# Reshaping an antibody Fv against a nucleotidyltransferase domain

A helical lysine, held by a salt bridge from each antibody chain, stood out at the starting interface. It belongs to the target, a polymerase beta nucleotidyltransferase domain-containing protein from Conservatibacter flavescens, shown here as what may be a single domain. All structures and binding outcomes below were computed, with no measured affinities behind them.

Target: MMFGLTQRVIDKINTVFMAYPEVEKVIIYGSRAKGTFREGSDIDLAMIGEHLNENLRSRIYWQLDDLDTPYLFDLSLLSSITNEKLIADIKRDGQPFYIKNKENE

Starting Fv: VH: QVQLQQSGAELVRPGTSVKVSCKASGYTYTYFFIEWIKQRPGQGLEWIGVILMGGAGKNYNEKFRVKATLTADKSSSTAYMQLSSLTSDDSAVYFCARDNLAYWGQGTLVTVSA VL: DIVMTQAAPSVPVTPGESVSISCRSSKSLLDDDGVTNLFWFLQRPGQSPQVLIYRASNRQSGVPDRFSGSGSGTAFTLRISRVEAEDVGVYYCMQNTETPDTFGSGTRLEIK

Modelled complex:
């Protein structure tokens, strides 16, 4: 289990990201990245990609929300974040969750 | 290995500006945070701010928000810090760092002299 | 800003013996998720600082186990056992619980 999630849940989430070549990398942050999560904690994700936009973020979010998992997602575009507290939290605590084509590199 | 290479020492006059560079190498992804730290003799270490390479995110120590301007060029993997309206208090070694200060550049000495 | 205080500007030590370096913060370094965001750095003469300890007690990779961190809340200690000549330098504590990140004033380790 990573971040308090089973590999099955992680695979479901990553299958969504894999359908979008614009998603180059995803960072997990918040309590799950820190190891302080509770069973029902949200999954906080920031996406990285040159060609991502708000329309893609929204589309990906709803596919994550539609997954057969008990979790709520918070999904953002890292490049667009300007909130100072959030930037500090991601810098301090963020960890890789998904990397495009990791196995093929 | 991750390496941060900073530009060379600067000798400058009061009232002018200086721009220090920090080039990152030895990595395979395009988005990372670069932090900047000031060290004056006898004054210890002061955090200046952070910039996200490849993104909009910046955060400044309020003490330096007017003094320092952080920029970055993703294509060259180079971060920059510009110091404006230089005074003798700006004479220091300036470091860049990444990965929550796990990797540091070699430092750039800035000397402000009349 | 969180003020980090290292009350001792220097501490003497005999090689082979142990020393402790103290750091206090002006407010708790526990974040909203209960993580203590306290770091220890060593800056050897003429070098850039290097991280020794993160999150109060975790050794950075490659740091010998004779370095250990402890403490919580507002009071923190770096312990160095079996001090060696290469341990000479200035030790800084630092927090990144709140922006801006802030450092202690440093404690110089002196071989006597």
């Amino acid at each position: 289990m990573m971040f308090g999630l089973t590999q099955r849940v992680i695979d479901k989430i990553n299958t969504v990201f894999m359908a979008y070549p614009e998603v180059e990398k995803v960072i997990i942050y918040g309590s799950r990245a820190k190891g302080t999560f509770r069973e029902g904690s949200d999954i906080d994700l920031a996406m990285i990609g040159e060609h991502l936009n708000e329309n893609l973020r929204s589309r990906i979010y709803w596919q994550l929300d539609d997954l057969d998992t008990p979790y709520l997602f918070d999904l953002s575009l890292l490049s667009s974040i300007t909130n100072e507290k959030l930037i500090a939290d991601i810098k301090r605590d963020g960890q890789p969750f998904y990397i495009k084509n990791k196995e093929n590199e | 290995q991750v390496q941060l290479q900073q530009s060379g020492a600067e000798l400058v006059r009061p009232g002018t500006s200086v721009k220090v560079s920090c080039k990152a190498s030895g990595y395979t992804y395009t988005y990372f945070f670069i932090e900047w730290i000031k060290q004056r003799p006898g004054q210890g270490l002061e955090w200046i701010g952070v910039i996200l390479m490849g993104g909009a995110g910046k955060n400044y120590n309020e003490k330096f928000r007017v003094k320092a301007t952080l920029t970055a060029d993703k294509s060259s993997s180079t971060a920059y810090m510009q110091l404006s309206s230089l005074t003798s208090d700006d004479s220091a070694v300036y470091f860049c760092a990444r990965d929550n200060l796990a990797y540091w550049g070699q430092g750039t000495l800035v000397t402000v002299s009349a | 800003d969180i003020v980090m205080t290292q009350a001792a500007p220097s501490v003497p030590v005999t090689p082979g013996e142990s020393v402790s370096i103290s750091c206090r913060s002006s407010k708790s370094l526990l974040d909203d998720d209960g993580v203590t965001n306290l770091f220890w750095f060593l800056q050897r003469p003429g070098q850039s600082p290097q991280v020794l300890i993160y999150r109060a007690s975790n050794r950075q990779s490659g740091v010998p186990d004779r370095f250990s961190g402890s403490g919580s809340g507002t009071a923190f200690t770096l312990r160095i056992s079996r001090v060696e000549a290469e341990d000479v330098g200035v030790y800084y504590c630092m927090q990144n619980t709140e922006t801006p990140d802030t450092f202690g004033s440093g404690t110089r380790l002196e071989i006597k």

Binder residues carry H: for the heavy chain or L: for the light chain, and target residues, such as that lysine, K91, have no prefix. Numbering is sequential along each chain. Each trial was built on and compared with the working design, the best so far.

## Trial 1: L:N96D and L:T99V

In CDR-L3, L:N96 lay against R92 and hydrogen-bonded to it through its backbone, while L:T99 grazed A88. The edits made predicted binding no different and were dropped. Both replacements repeated the old contacts, and the added negative charge formed no salt bridge with R92.

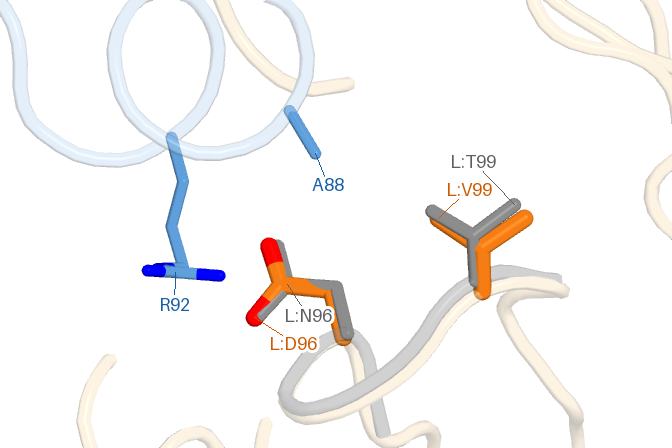
L:N96D and L:T99V beside A88 and R92, with old side chains gray, new ones orange and target residues blue. Each close-up shows one of several predicted models, with close polar atoms joined by dashes; a bond that most other predictions lack is treated as absent in the text.

## Trial 2: H:L52V and L:N37Y

H:L52 in CDR-H2 rested on L78, and L:N37 in CDR-L1 only brushed R92. I'd call the pair a predicted winner, and both joined the working design. The smaller valine touched I87 as well as L78. The tyrosine lay against R92 and hydrogen-bonded to D93, and H:N59 gained a hydrogen bond to E84. Better fit at either position could explain the gain.

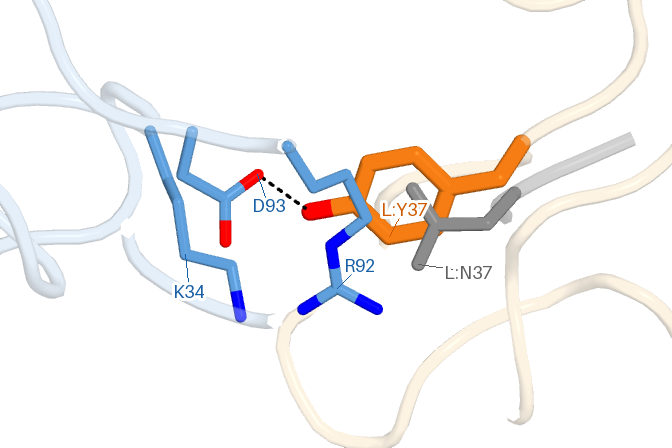
L:N37Y with K34, R92 and D93.

## Trial 3: H:F32Y and H:G54I

H:F32 in CDR-H1 skimmed K25, and H:G54 in CDR-H2 hardly reached S79. The predicted outcome was a gain, and both were kept. The tyrosine settled against K25 and I48, and the isoleucine against I48 and L78. Covering these hydrophobic residues probably outweighed the loss of H:A56's backbone hydrogen bond to S79, though neither edit was tested alone.

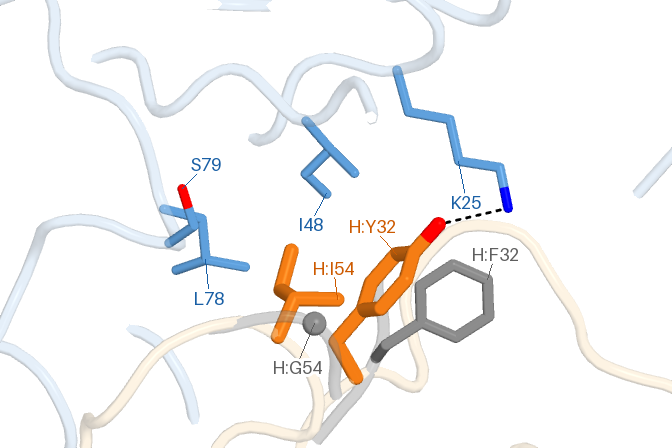
H:F32Y and H:G54I with K25, I48, L78 and S79.

## Trial 4: H:Y29W and L:N96Y

H:Y29 in CDR-H1 leaned on K25 and P96, and L:N96 on R92. The larger rings left modelled binding about the same and were dropped. Tryptophan reached I27 and G94 too, without evident benefit. L:Y96 kept the backbone hydrogen bond to R92, which needs no particular side chain.

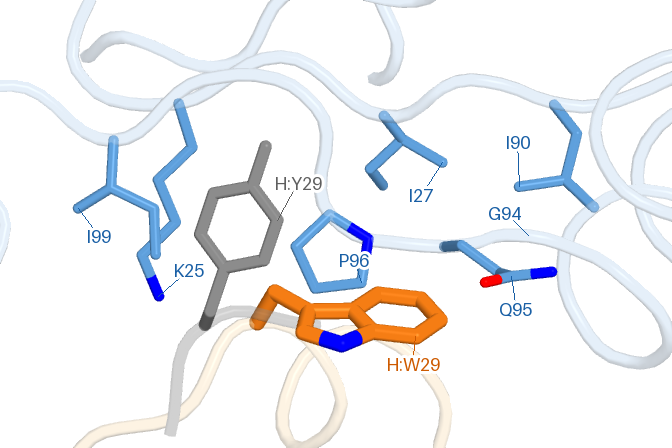
H:Y29W with K25, I27, G94, P96 and neighbouring residues.

## Trial 5: H:T30R and L:D33H

H:T30 in CDR-H1 touched P96, while L:D33 in CDR-L1 touched T36 and formed a salt bridge with K34. I'd rate this pair a loser for predicted binding, and it was discarded. Arginine still touched P96, and histidine stayed against K34 and T36. However, the salt bridge vanished, as did L:R55's hydrogen bond to the K34 backbone. Loosening the hold on K34 may have been the cost.

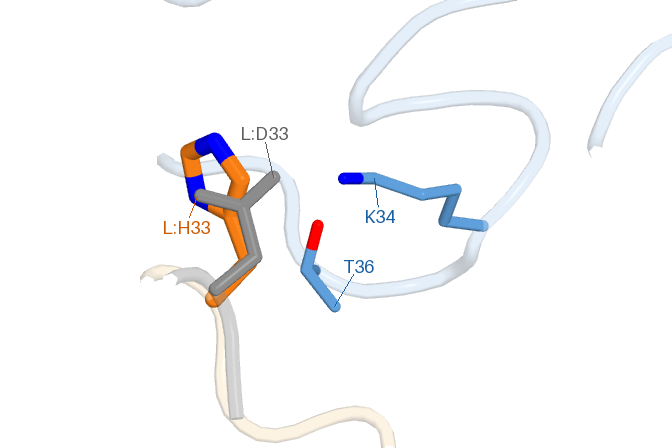
L:D33H with K34 and T36.

## Trial 6: H:F33E and H:N100Q

H:F33 in CDR-H1 nestled among L78, I90 and K91, and H:N100 in CDR-H3 hydrogen-bonded to K91 and touched R92. Against the working design, the computed result was a loss, so neither stayed. Glutamine hydrogen-bonded to the R92 and G94 backbones, but glutamate scarcely met K91. Despite the nearby positive charge, an acid probably suited this largely nonpolar spot poorly.

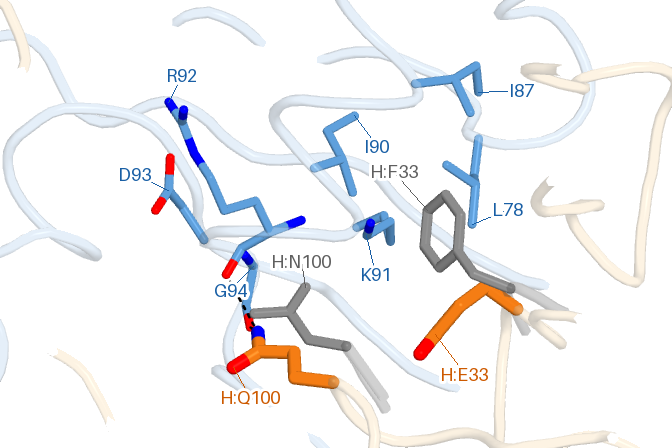
H:F33E and H:N100Q with L78, I90, K91, R92, G94 and neighbouring residues.

## Trial 7: H:Y29F and H:A56P

H:Y29 lay on K25 and P96, and H:A56 in CDR-H2 grazed S79 and T82. These edits made predicted binding stronger and were carried forward. Phenylalanine had no lasting target contact, and proline only brushed S79, I81 and T82. Instead, H:Y31 gained contact with E24 and K25, including a backbone hydrogen bond to K25, while H:Y32 left K25 and I48. The benefit may have been indirect, through a reseated CDR-H1 or a stiffer CDR-H2.

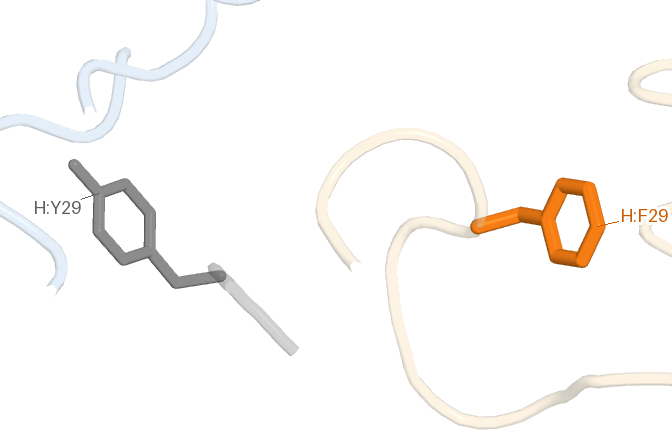
H:Y29F, with the old binder laid onto the new pose and no target residue near enough to draw.

## Trial 8: H:I54D and L:Y37N

H:I54 by now touched I48, G49, E50 and L78 and shared a backbone hydrogen bond with S79. L:Y37 hydrogen-bonded to R92 and D93. I'd call the pair a predicted loser, and it was set aside. Asparagine lost steady contact with the target. Aspartate kept I48 and the S79 bond and hydrogen-bonded to the G49 backbone, but gave up L78 and E50. An acid between hydrophobic residues and a glutamate was plausibly unfavorable.

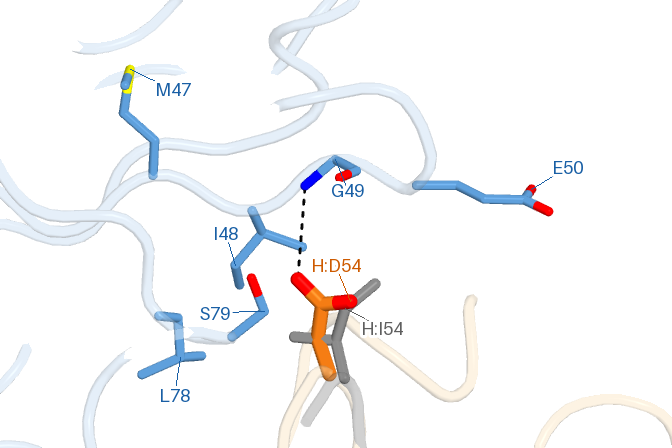
H:I54D with I48, G49, E50, L78 and S79.

## Trial 9: H:F33Y and H:I54F

H:F33 and H:I54 both bore on L78, the former also on I90 and K91. The modelled outcome was a large loss, and both edits were rejected. Tyrosine hydrogen-bonded to the K91 backbone but left L78 and I90. H:F54 kept I48 and L78 without the S79 bond. H:V52 lost L78 and I87, and H:N59 its bond to E84, suggesting that the added bulk unseated the hydrophobic centre.

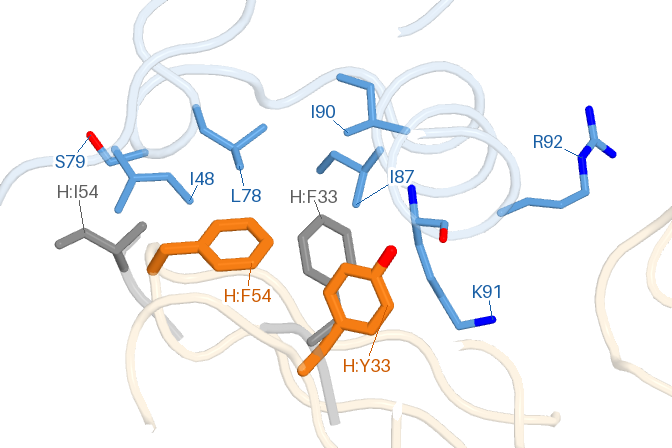
H:F33Y and H:I54F with I48, L78, S79, I87, I90, K91 and R92.

## Trial 10: H:Y31F and L:Y37N

H:Y31 in CDR-H1 touched E24, K25, I48 and E105, and L:Y37 bonded to R92 and D93. The edits made no real difference to predicted binding and were dropped. Phenylalanine lost only E105, while asparagine merely grazed R92. The L:Y37 hydrogen bonds thus seemed dispensable here, pointing to H:I54D as the likelier culprit in trial 8.

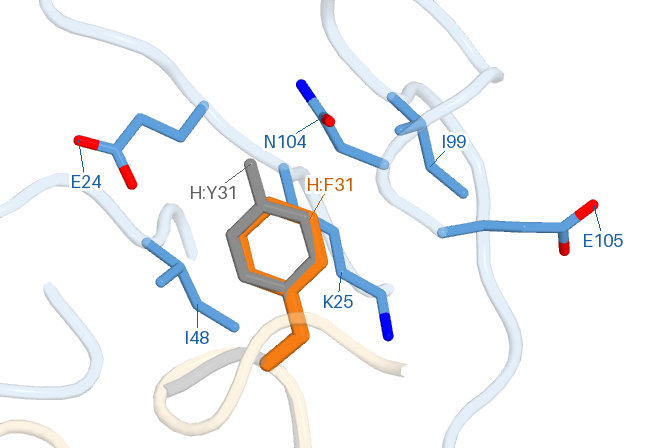
H:Y31F with E24, K25, I48, I99, N104 and E105.

## Trial 11: H:I54Y and L:V35I

H:I54 spanned I48 through E50 and L78, and L:V35 in CDR-L1 touched K34. I'd count this a loser for computed binding, and neither edit was kept. L:I35 added contact with T36, but H:Y54 touched only E50 and lost the S79 bond. The ring probably fitted poorly between I48 and L78.

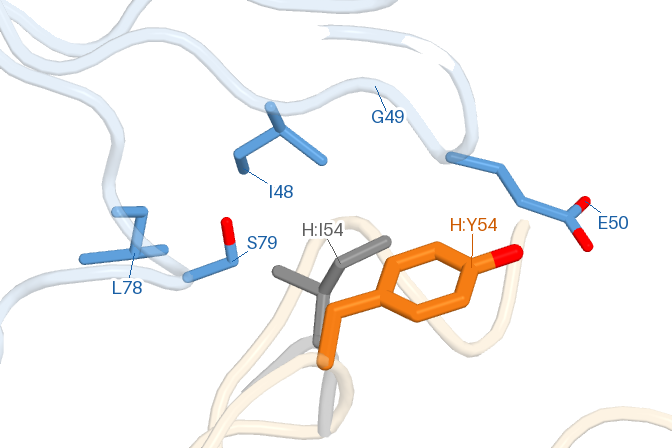
H:I54Y with I48, G49, E50, L78 and S79.

## Trial 12: H:K58R and L:R55E

H:K58 in CDR-H2 skimmed E84 and I87, and L:R55 in CDR-L2 hydrogen-bonded to the K34 backbone. The predicted result was a wash, so the working design stood. Arginine remained marginal, glutamate held no steady contact, and H:I54's bond to S79 lapsed. That even a charge reversal passed suggests L:R55 was peripheral.

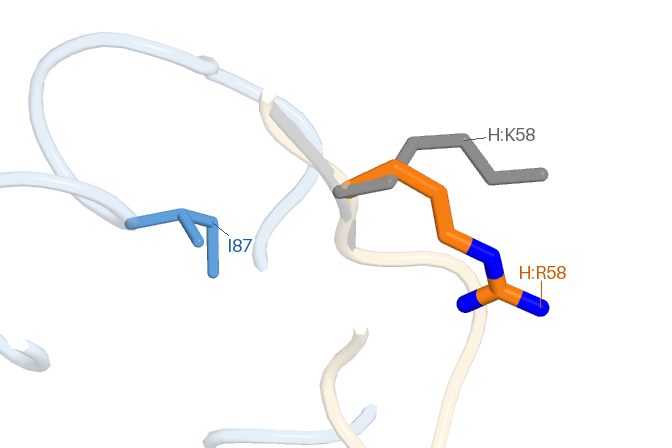
H:K58R beside I87.

## Trial 13: H:I54F and L:T99S

H:I54 sat against I48 and L78, while L:T99 just reached A88. The pair left predicted binding about unchanged and was dropped. Serine drew away from the target. Phenylalanine moved to E50 and S79, and H:P56 gained contact with T82. Since H:I54F was tolerated here, the large loss in trial 9 probably came from H:F33Y or the combination.

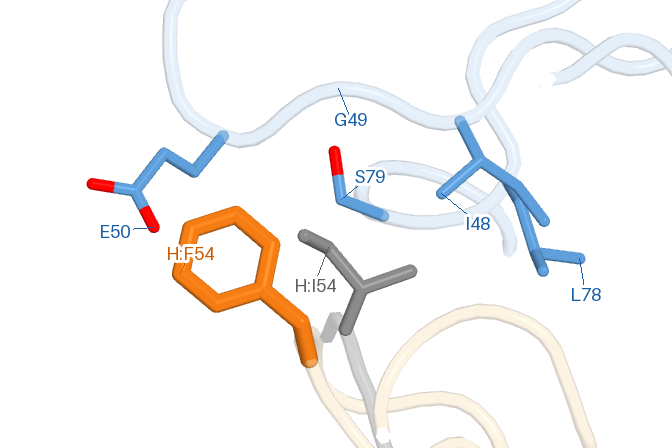
H:I54F with I48, G49, E50, L78 and S79.

## Trial 14: H:T30N and H:I54L

H:T30 now grazed E24, I48 and E50, beside the patch under H:I54. I'd call the edits neutral for predicted binding, and they were not kept. Asparagine brushed only I48. Leucine retained G49 and E50 but lost I48, L78 and the S79 bond. The contacts did not explain why this cost so little.

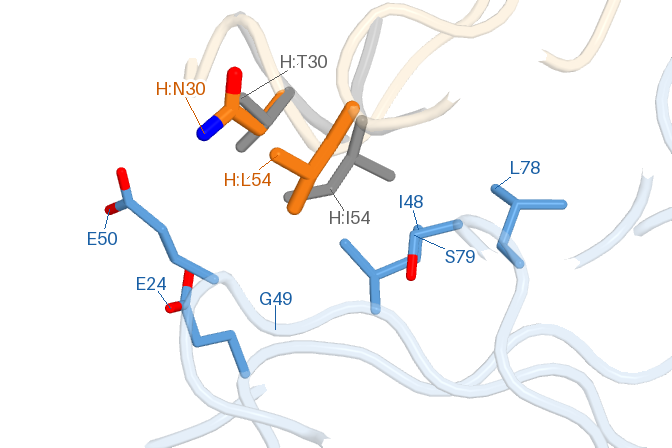
H:T30N and H:I54L with E24, I48, G49, E50, L78 and S79.

## Trial 15: H:Y31L and L:D33P

H:Y31 lay across E24, K25, I48 and E105, and L:D33 formed its salt bridge with K34. The computed outcome was a wash, and both were dropped. Leucine preserved K25, with its backbone bond, and I48. Proline lost steady contact, but neighbouring L:D32 took over the K34 salt bridge and T36 contact. That rescue, absent in trial 5, may explain the tolerance.

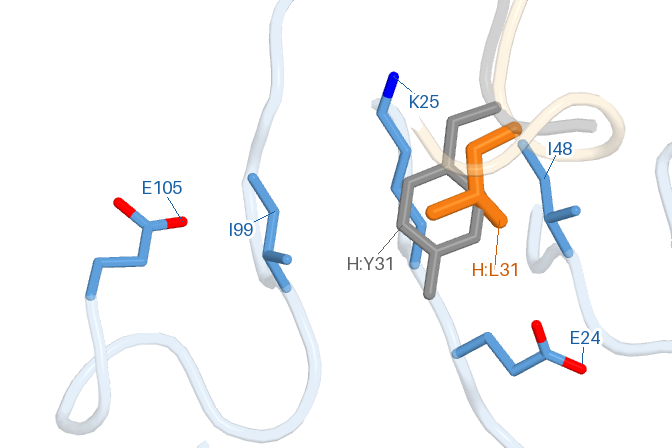
H:Y31L with E24, K25, I48, I99 and E105.

## Trial 16: H:F33L and H:N59L

H:F33 touched L78, I90 and K91, and H:N59 in CDR-H2 hydrogen-bonded to E84. The leucines made modelled binding no different and were set aside. H:L33 kept only K91, while H:L59 traded the hydrogen bond for contact with E84 and A88, and H:W47 met K91. Unlike glutamate or tyrosine, leucine brought no polar group to H:33, which may be why it was tolerated.

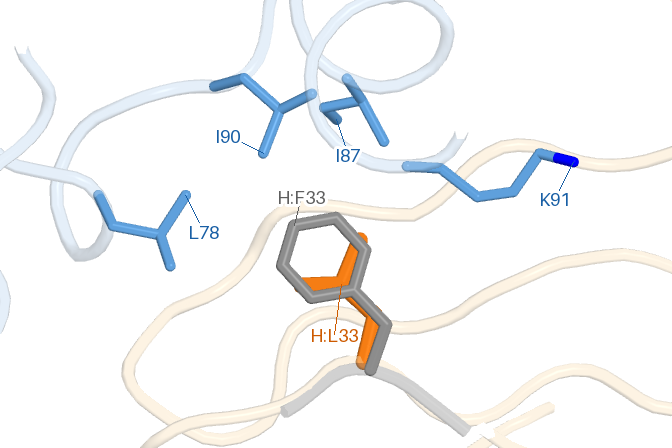
H:F33L with L78, I87, I90 and K91.

## Trial 17: H:V52M and H:I54W

H:V52 rested on L78 and I87, next to H:I54 on I48 and L78. I'd call this a heavy loser for predicted binding, and it was rejected. Methionine kept only L78. Tryptophan touched I48, L78 and S79 but lost the backbone bond. H:F33 shifted from L78 to I87, and H:N59 and H:Y60 lost their hydrogen bonds to E84. Enlarging both residues probably crowded CDR-H2 out of position.

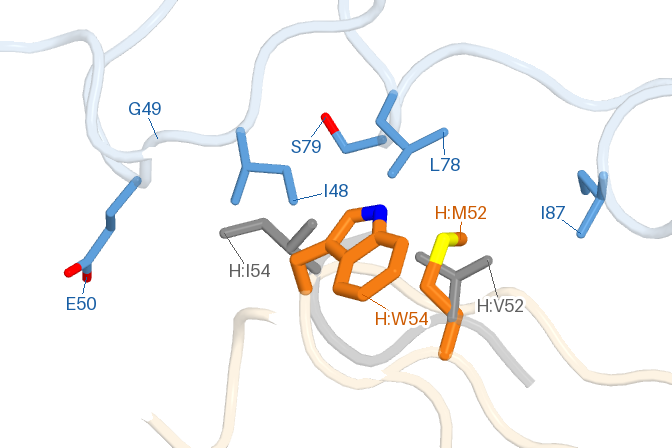
H:V52M and H:I54W with I48, G49, E50, L78, S79 and I87.

## Trial 18: L:Y37W and L:R55K

L:Y37 hydrogen-bonded to R92 and D93, and L:R55 to the K34 backbone. The predicted outcome was a wash, and neither edit stayed. Tryptophan lay against K34, R92 and D93 without hydrogen bonds, lysine had no steady contact, and L:D31 gained a salt bridge with R92. This polar area seemed to accept several arrangements.

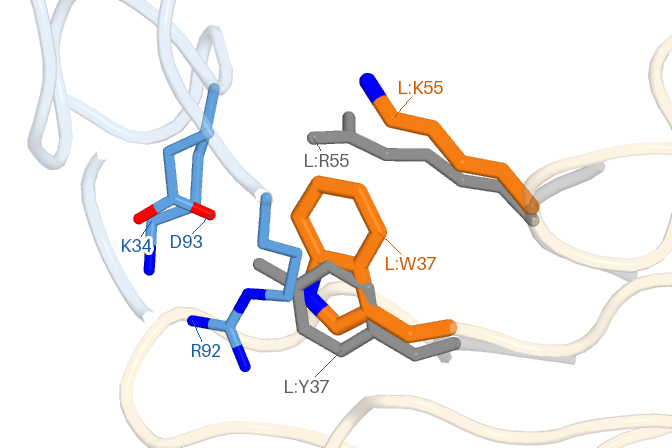
L:Y37W and L:R55K with K34, R92 and D93.

## The resulting design

The best design was the one from trial 7, carrying H:Y29F, H:F32Y, H:L52V, H:G54I, H:A56P and L:N37Y. Its predicted binding was far better than the start's, and its interface was modelled with confidence.

Final Fv: VH: QVQLQQSGAELVRPGTSVKVSCKASGYTFTYYFIEWIKQRPGQGLEWIGVIVMIGPGKNYNEKFRVKATLTADKSSSTAYMQLSSLTSDDSAVYFCARDNLAYWGQGTLVTVSA VL: DIVMTQAAPSVPVTPGESVSISCRSSKSLLDDDGVTYLFWFLQRPGQSPQVLIYRASNRQSGVPDRFSGSGSGTAFTLRISRVEAEDVGVYYCMQNTETPDTFGSGTRLEIK

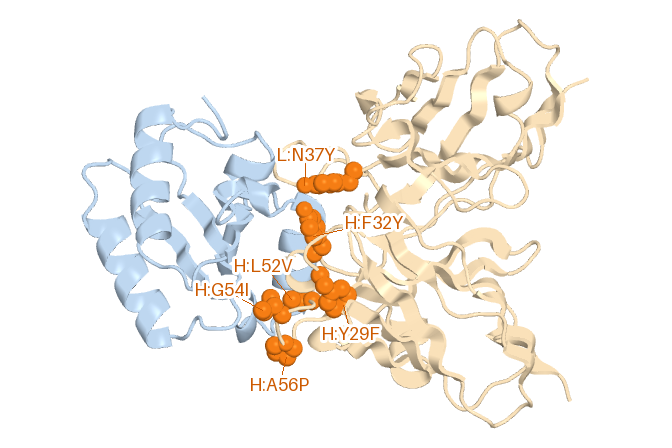
The whole final complex, with the target pale blue, the binder pale orange and side chains that differ from the start as orange spheres.

## What this target wants

The predictions favor close nonpolar cover of I48, L78, I87 and I90. That meant phenylalanine at H:33, valine at H:52 and isoleucine at H:54, with leucine tolerated at H:33 or H:54. At H:31, tyrosine, phenylalanine and leucine all kept contact with I48 and a backbone bond to K25.

Around this centre, the favored design paired opposite charges: H:E35 and L:D101 with K91, L:D31 and L:D33 with K34, and H:R65 with E84. The K91 and E84 pairings were never edited, so their importance is inferred. R92 was held largely by hydrogen bonds involving backbone atoms, and L:37, L:55 and L:96 accepted varied side chains.

Since edits came in pairs, individual blame remains uncertain. Still, the predictions argue against acids at H:33 or H:54, tyrosine at either, enlarging H:52 and H:54 together, and removing an acid from K34 with no neighbour stepping in. Both large predicted losses came from adding bulk at two positions around L78.